# Side-chain swaps in an antibody Fv against a DUF6894 protein

The starting design is an antibody Fv modelled against a DUF6894 domain-containing protein from Methylobacteriaceae.

Target: MDNGDRGVMTMPQERCHFHCTDGFDVVFDLQGRTVTEEEVRPACASVAADLMQGCAAPVDWSAWIVDVHDAYGQHVMTFGFDEIANEVDIRPALAA

Starting design: VH: QVQLVQSGAEVKKPGSSVKVSCKASGGTFGLIIIHWVRQAPGQGLEYLGYIILPIGTTNYNEKFKGRVTITADKSTSTAYMELSSLRSEDTAVYYCARGKVESPYSALAYWGQGTMVTVSS VL: DVVMTQSPLSLPVTLGQPASISCRSSQSLGGSFLPDSLTWFQQRPGQSPRRLIYKVSNRDSGVPDRFSGSGSGTDFTLKISRVEAEDVGVYYCMQSLQNPATFGQGTKLEIK

In silico complex, binder last:
């Protein structure tokens, strides 16, 4: 550890898992990704957008959510796919 | 091995409520989604709703909005379906079903034995 | 709600002969990258439903290979290549793309 620990410049990060589901299908995020607290909601929007963009067929996404839990299995957030319209630019939040 | 064991048969009067339990065994990590489906005597299958464990997110068939409540107790791995303001047409076998653990295409893969609910005056 | 229409509703079949059950949805069930959300169930007399085929064509473990599913969009088919006595029961299709999930009326398969 050079310079000692000055945590004033570092935002806390933790590994979270961003699973997508409509109650019938599950797209698991088993590996997870490391995010800060402020990055969780933009990450949900990005994961949802990526899934929708990757699907060639018209799908009714209205029942889809992103379910987020931390590395210990504690629930962090539920994000509806219909909430994407509330996010302006989600890609920079996931640049890791 | 996944097993779903439901509570026993019930006889209810119109206007009352019933609460059916569904205990899941076979421990899992990640999402566990419990579905509820009913079947009136001699009739087809009708979907009621689901609950996502452990978080408790629910979704209901709008036909039953306001009358059906799905809950869970994660400490006992048990889901519950409560149907209120019972009518004679609610007489049916009530099933719970769940998906396979960590399988993306797993919905309704395992079914409970069913719980007969009879609504009669 | 998406209406699922099965045909025929009653299907008498001679042992060893093929059987075919049609399921039509009132709306498209999607495309192949999120496979069409069409599931087939078998309910033998006095038993709970059993999932046979998920996502149109994928057999569950323990389901004999004489069962197959096909179709896309609004038109789906369950086929049994050679009917056996244990195949007696009611077969249901289900869509789960749009809320609420809905089932077909059922097709009663019996041996004539």
């Amino acid at each position: 550890m050079d310079n000692g620990d000055r945590g004033v410049m570092t935002m806390p990060q933790e590994r979270c898992h961003f699973h997508c589901t409509d109650g019938f299908d599950v797209v698991f995020d088993l590996q997870g990704r490391t995010v800060t607290e402020e990055e969780v909601r933009p990450a949900c929007a990005s994961v949802a957008a990526d899934l929708m963009q990757g699907c060639a067929a018209p799908v009714d996404w209205s029942a889809w959510i992103v379910d987020v839990h931390d590395a210990y299995g504690q629930h962090v957030m539920t994000f509806g796919f219909d909430e994407i319209a509330n996010e302006v630019d989600i890609r920079p939040a996931l640049a890791a | 091995q996944v097993q779903l064991v439901q509570s026993g048969a019930e006889v209810k009067k119109p206007g009352s409520s019933v609460k059916v339990s569904c205990k899941a065994s076979g421990g899992t990590f990640g999402l566990i989604i419990i579905h509820w489906v009913r079947q009136a005597p001699g009739q087809g299958l009708e979907y009621l709703g689901y609950i996502i464990l452990p978080i408790g997110t629910t979704n209901y068939n709008e036909k039953f909005k306001g009358r059906v409540t799905i809950t869970a107790d994660k400490s006992t791995s048990t889901a519950y379906m409560e149907l209120s303001s019972l009518r004679s047409e609610d007489t049916a076998v009530y099933y719970c079903a769940r998906g396979k653990v960590e399988s993306p295409y797993s919905a309704l893969a395992y079914w409970g034995q069913g719980t007969m609910v009879t609504v009669s005056s | 709600d998406v209406v699922m229409t099965q045909s025929p509703l009653s299907l008498p079949v001679t042992l060893g002969q093929p059987a075919s059950i049609s399921c039509r949805s009132s709306q498209s069930l999607g495309g192949s990258f999120l496979p069409d959300s069409l599931t087939w169930f078998q309910q033998r007399p006095g038993q709970s439903p059993r999932r046979l085929i998920y996502k149109v064509s994928n057999r569950d473990s323990g389901v004999p290979d004489r069962f197959s599913g096909s179709g896309s969009g609004t038109d789906f088919t369950l086929k049994i290549s050679r009917v056996e006595a244990e195949d007696v029961g009611v077969y249901y299709c289900m869509q789960s793309l749009q809320n609420p999930a809905t089932f077909g009326q059922g097709t009663k398969l019996e041996i004539k």

Numbering is sequential along each chain. All structures and swap effects come from computational prediction, not measurement.

The Fv gathers VH H35, Y47, Y50 and A107 and VL S96 and A101 around target F24. VH H35, Y50 and P104 hydrogen-bond to the target backbone at G23, D22 and V26, respectively, while VL K55 forms a salt bridge with target D25.

## VH I52W and VL S96V

If these swaps are applied, predicted binding goes down. Originally, VH I52 grazes target T21 and I65, and VL S96 lies against target F24. Both replacements are larger, so crowding is plausible, but the mutant has no reliable pose to confirm it. The start remains the running best.

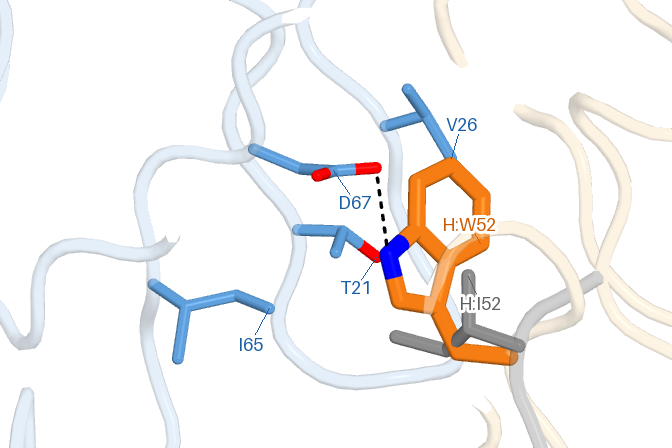
VH I52W, with the old side chain gray, the new one orange, and target T21, V26, I65 and D67 blue. Only one of the repeated predictions is pictured each time, with dashes for its possible hydrogen bonds; a bond that most other predictions lack is treated as absent in the text.

## VH E102D and VH A107T

Once these swaps are in the sequence, predicted affinity is lower. VH E102 originally meets target F28, and VH A107 meets target F24. Aspartate shortens the first side chain and threonine enlarges the second, but the mutant's placement is too uncertain to show which matters.

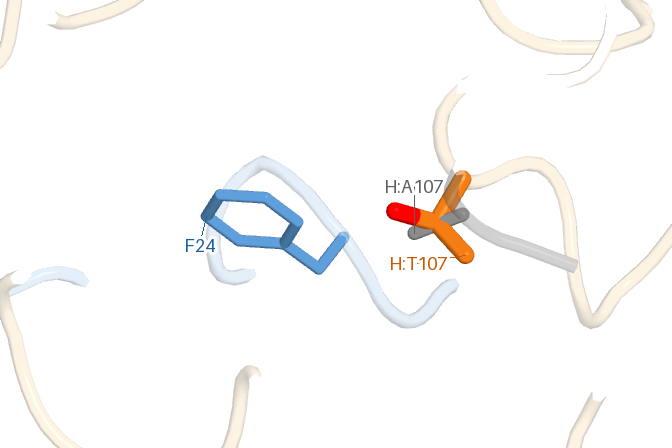
VH A107T beside target F24.

## VL S96I

This swap is expected to leave the Fv binding far less tightly. No dependable pose emerges, but the loss belongs to this position alone. The space beside target F24 probably accommodates serine more readily than a bulky, branched side chain.

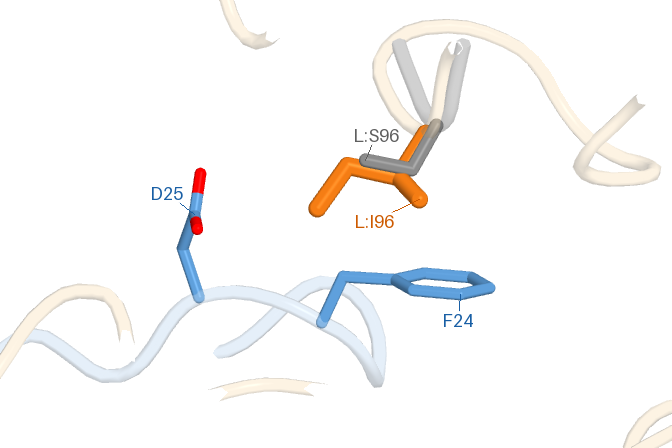
VL S96I laid onto the earlier pose, near target F24 and D25.

## VH Y50E and VL G30R

This pair greatly hurts predicted binding. VH Y50 had covered target D22, G23 and F24, while VL G30 skimmed target A57. Glutamate removes the ring and may repel target D22, although the unresolved pose and accompanying arginine leave the cause open.

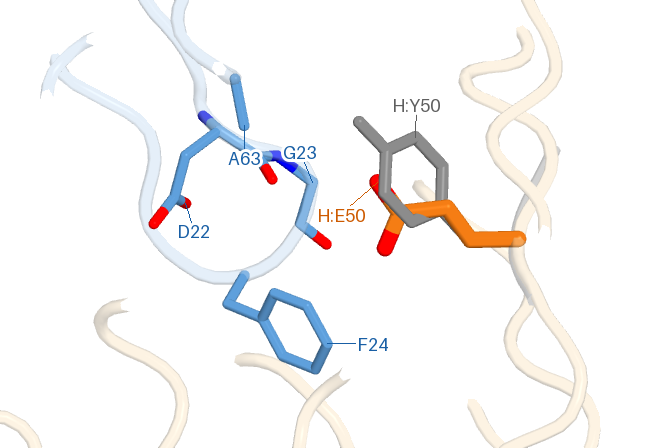
VH Y50E laid onto the earlier pose, with target D22, G23, F24 and A63.

## VH I33Y, VH Y50S and VL L97W

For these swaps, the computed call is worse. VH I33 and Y50 both rested on target G23, and VL L97 brushed target V59. The mutant redistributes considerable bulk, but it cannot be placed reliably, so its contacts offer no explanation.

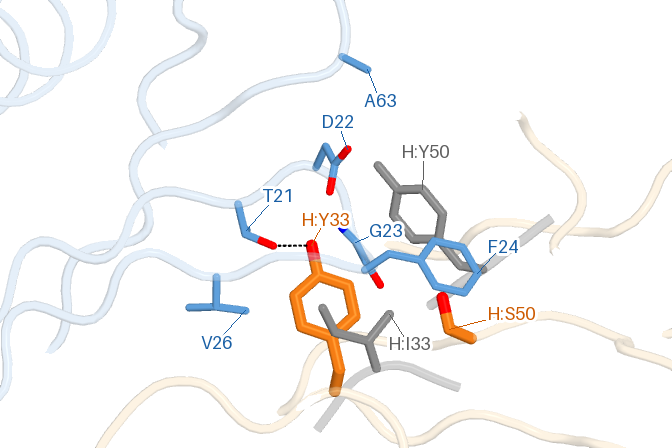
VH I33Y and Y50S near target T21, D22, G23 and F24.

## VH L31I, VL P35G and VL S96G

Under these swaps, predicted affinity moves sharply upward. VH L31 contacted target T21, V26 and D67, whereas isoleucine meets target H19 and F28. VL G96 only skims target D22 and F24, and VL position 35 makes no steady contact before or after.

The third VH loop also changes its grip. VH V101 replaces VH E102 against target F28, VH Y105 gains target D25 and V26, and VH P104 loses its backbone hydrogen bond. Glycine may relieve crowding near target F24, consistent with the losses involving valine and isoleucine at VL position 96, but no swap can take sole credit. All three carry forward in the running best.

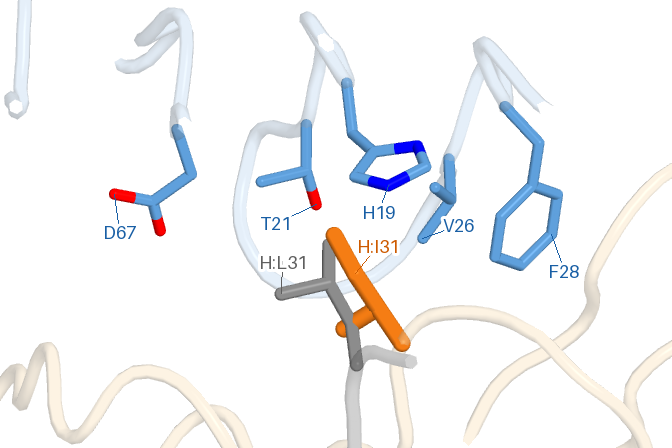
VH L31I with target H19, T21, V26, F28 and D67.

## VH F29H

If this swap is applied, predicted binding goes up. Phenylalanine lay against target H69, while the smaller, more polar histidine only brushes target F28. VH T57 gains contact with target D67, and VH Y50 leaves target F24. These shifts do not clearly explain the gain. The swap joins the running best.

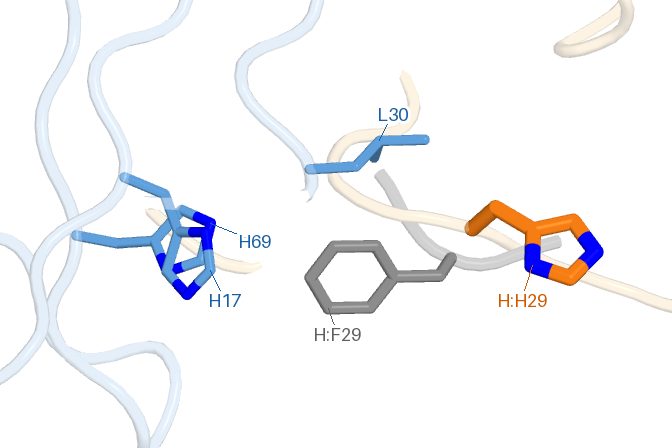
VH F29H near target H17, L30 and H69.

## VH S103R and VL Q98K

Once these swaps are in place, computed affinity is higher. VL Q98 scarcely reached target D60, but lysine forms a salt bridge with it. VH R103 grazes target L30, where serine had no steady contact. The new charge pair is the likelier contributor, though it is not tested alone. Both swaps carry forward.

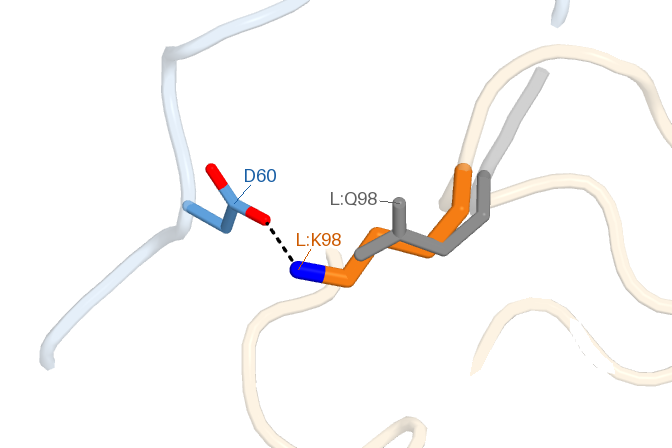
VL Q98K beside target D60.

## VH I31H and VH P54T

These swaps are expected to leave the Fv binding far less tightly. In the running best, VH I31 contacts target H19, V26 and F28. Histidine hydrogen-bonds to target H19 and reaches H69, but gives up V26. Threonine loosens the contact that VH P54 made with target G73. Lost nonpolar packing may outweigh the new bond, and neither swap is kept.

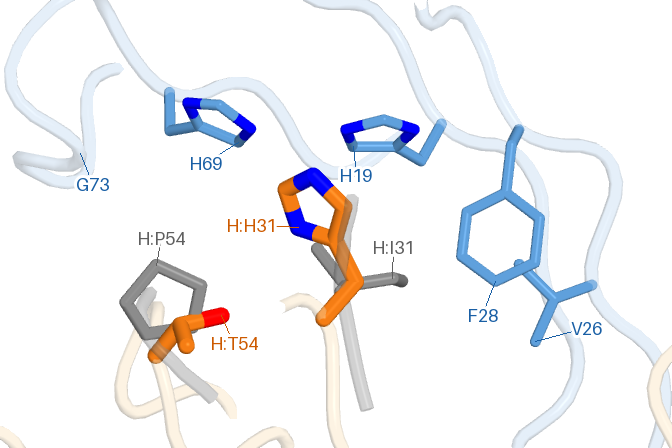
VH I31H and P54T with target H19, V26, F28, H69 and G73.

## VH I31Y

This swap hurts predicted binding. Tyrosine retains isoleucine's partners and adds packing and a hydrogen bond to target D67, but VH T57 loses its bond to target T78. Fitting the larger ring may disturb the neighbouring loop, so added contacts need not mean a better interface.

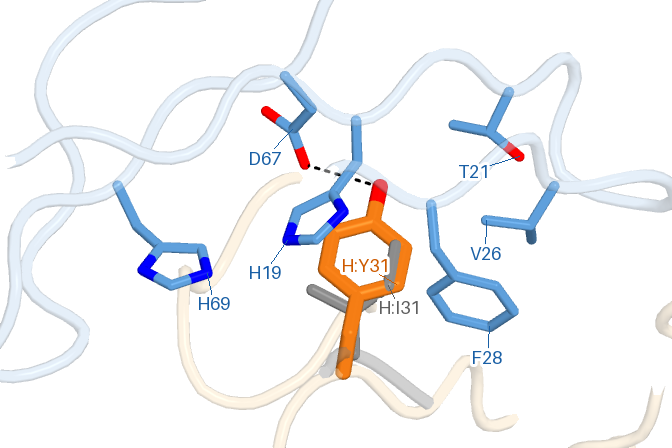
VH I31Y among target H19, V26, F28 and D67.

## VH I33V and VH Y105F

Here the computed call is far worse. Valine still meets target G23, and phenylalanine keeps tyrosine's contacts with target F24, D25, V26 and F28. Elsewhere, VH T57 loses its packing against target D67. The mutant sheds only a methylene and a hydroxyl, and its contacts do not account for so large a loss.

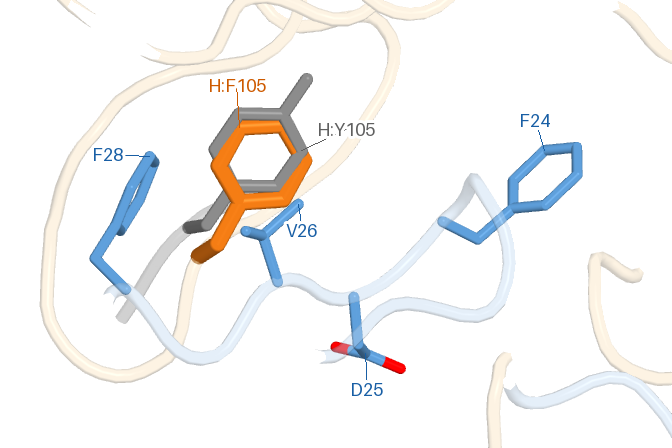
VH Y105F with target F24, D25, V26 and F28.

## VH Y105R and VL K55H

Under these swaps, modelled affinity moves downward. Arginine trades tyrosine's broad coverage for a glancing contact with target D25, and histidine reduces the VL K55 salt bridge to a hydrogen bond. VH P104 regains its backbone bond, but VH V101 and L108 leave target F28 and F24, respectively. Poorer packing and lost charge pairing may both contribute.

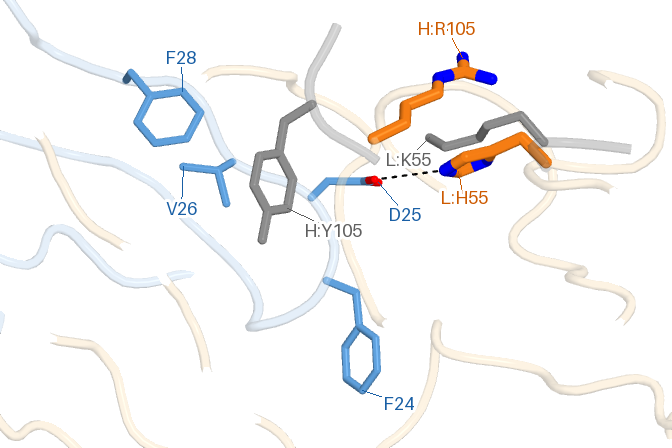
VH Y105R and VL K55H with target F24, D25, V26 and F28.

## VH G30T, VH T57S and VH Y105L

If these swaps are applied, predicted binding goes down steeply. VH T30 rests on target F28, which glycine only skimmed. However, VH S57 keeps the bond to target T78 while losing D67, and VH L105 keeps target V26 and F28 while losing F24 and D25. The smaller side chains probably leave too much surface uncovered.

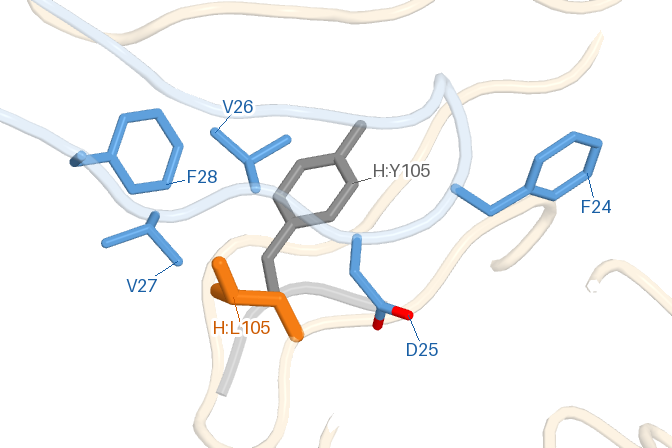
VH Y105L along target F24 through F28.

## VH Y50N and VL F33R

Once these swaps are in the sequence, predicted affinity is far lower. VL F33 nestled among target D25, V27, L51, C55, W61 and W64, whereas arginine merely grazes target L51 and C55. This largely nonpolar patch probably suits a ring better than a charge. The pose also shifts, and VH N50 hydrogen-bonds to the backbone of target G23 as VH H35 lets go.

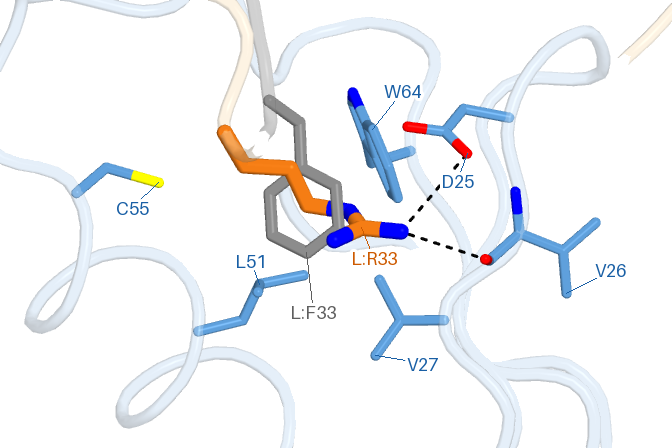
VL F33R, with the old binder laid onto the new pose, near target V27, L51, C55 and W64.

## VH Y50Q and VL F33L

This pair is predicted to leave the Fv binding much less tightly. Glutamine still contacts target G23, but VH H35 loses its bond there. Of the partners of VL F33, leucine retains only target W64. Hydrophobicity alone seems insufficient for this patch, although the VH swap may share the blame.

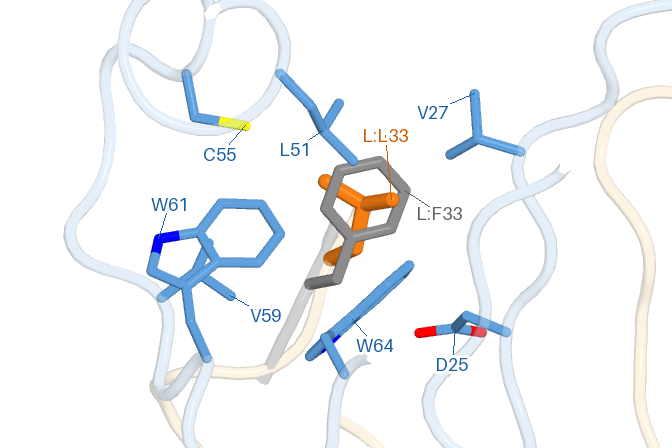
VL F33L with target V27, L51, C55, W61 and W64.

## VH I31D and VL L97F

These swaps greatly hurt predicted binding. Aspartate keeps target H19, loses V26 and F28, and brings a negative charge close to target D67. Phenylalanine meets target D60 more fully than leucine did, but lost packing and repulsion at VH position 31 probably dominate. The running best is unchanged.

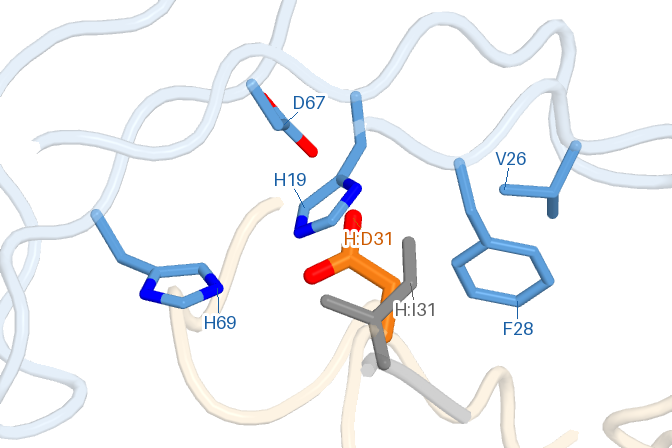
VH I31D near target H19, V26, F28 and D67.

## The overall best and what the target favors

The overall best carries VH F29H, L31I and S103R with VL P35G, S96G and Q98K. It has a confidently modelled interface and is predicted to bind far better than the start.

Final design: VH: QVQLVQSGAEVKKPGSSVKVSCKASGGTHGIIIIHWVRQAPGQGLEYLGYIILPIGTTNYNEKFKGRVTITADKSTSTAYMELSSLRSEDTAVYYCARGKVERPYSALAYWGQGTMVTVSS VL: DVVMTQSPLSLPVTLGQPASISCRSSQSLGGSFLGDSLTWFQQRPGQSPRRLIYKVSNRDSGVPDRFSGSGSGTDFTLKISRVEAEDVGVYYCMQGLKNPATFGQGTKLEIK

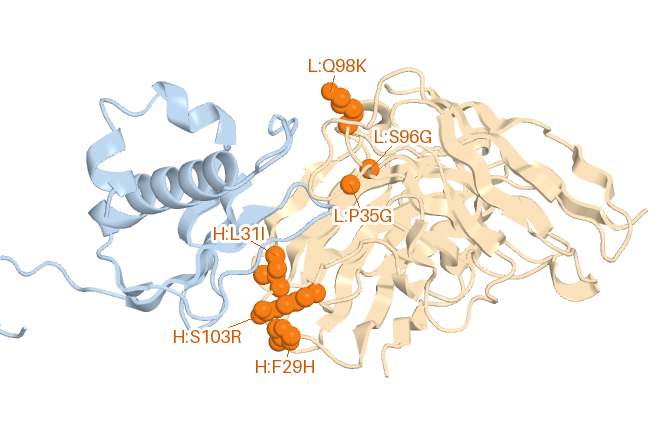
The final complex, with the target pale blue, the binder pale orange and side chains that differ from the start as orange spheres.

The predictions favor close coverage of the target from G23 to F28. Target F24 is enclosed by VH H35, Y47, Y105, A107 and L108 and VL M94 and A101, with glycine at VL position 96 apparently leaving room. Isoleucine suits VH position 31, against target H19, V26 and F28.

Combined swaps suggest keeping tyrosines at VH positions 50 and 105, and phenylalanine at VL position 33 for the patch around target W61 and W64. They also favor partners for the target's acids: VL K55 for D25, VL K98 for D60, and VH T57 for D67.

The predictions disfavor branched bulk at VL position 96, acidic side chains near target D22 or D67, and replacing the interface rings. Even conservative trimming can be costly, and an added hydrogen bond is no assurance of a better fit.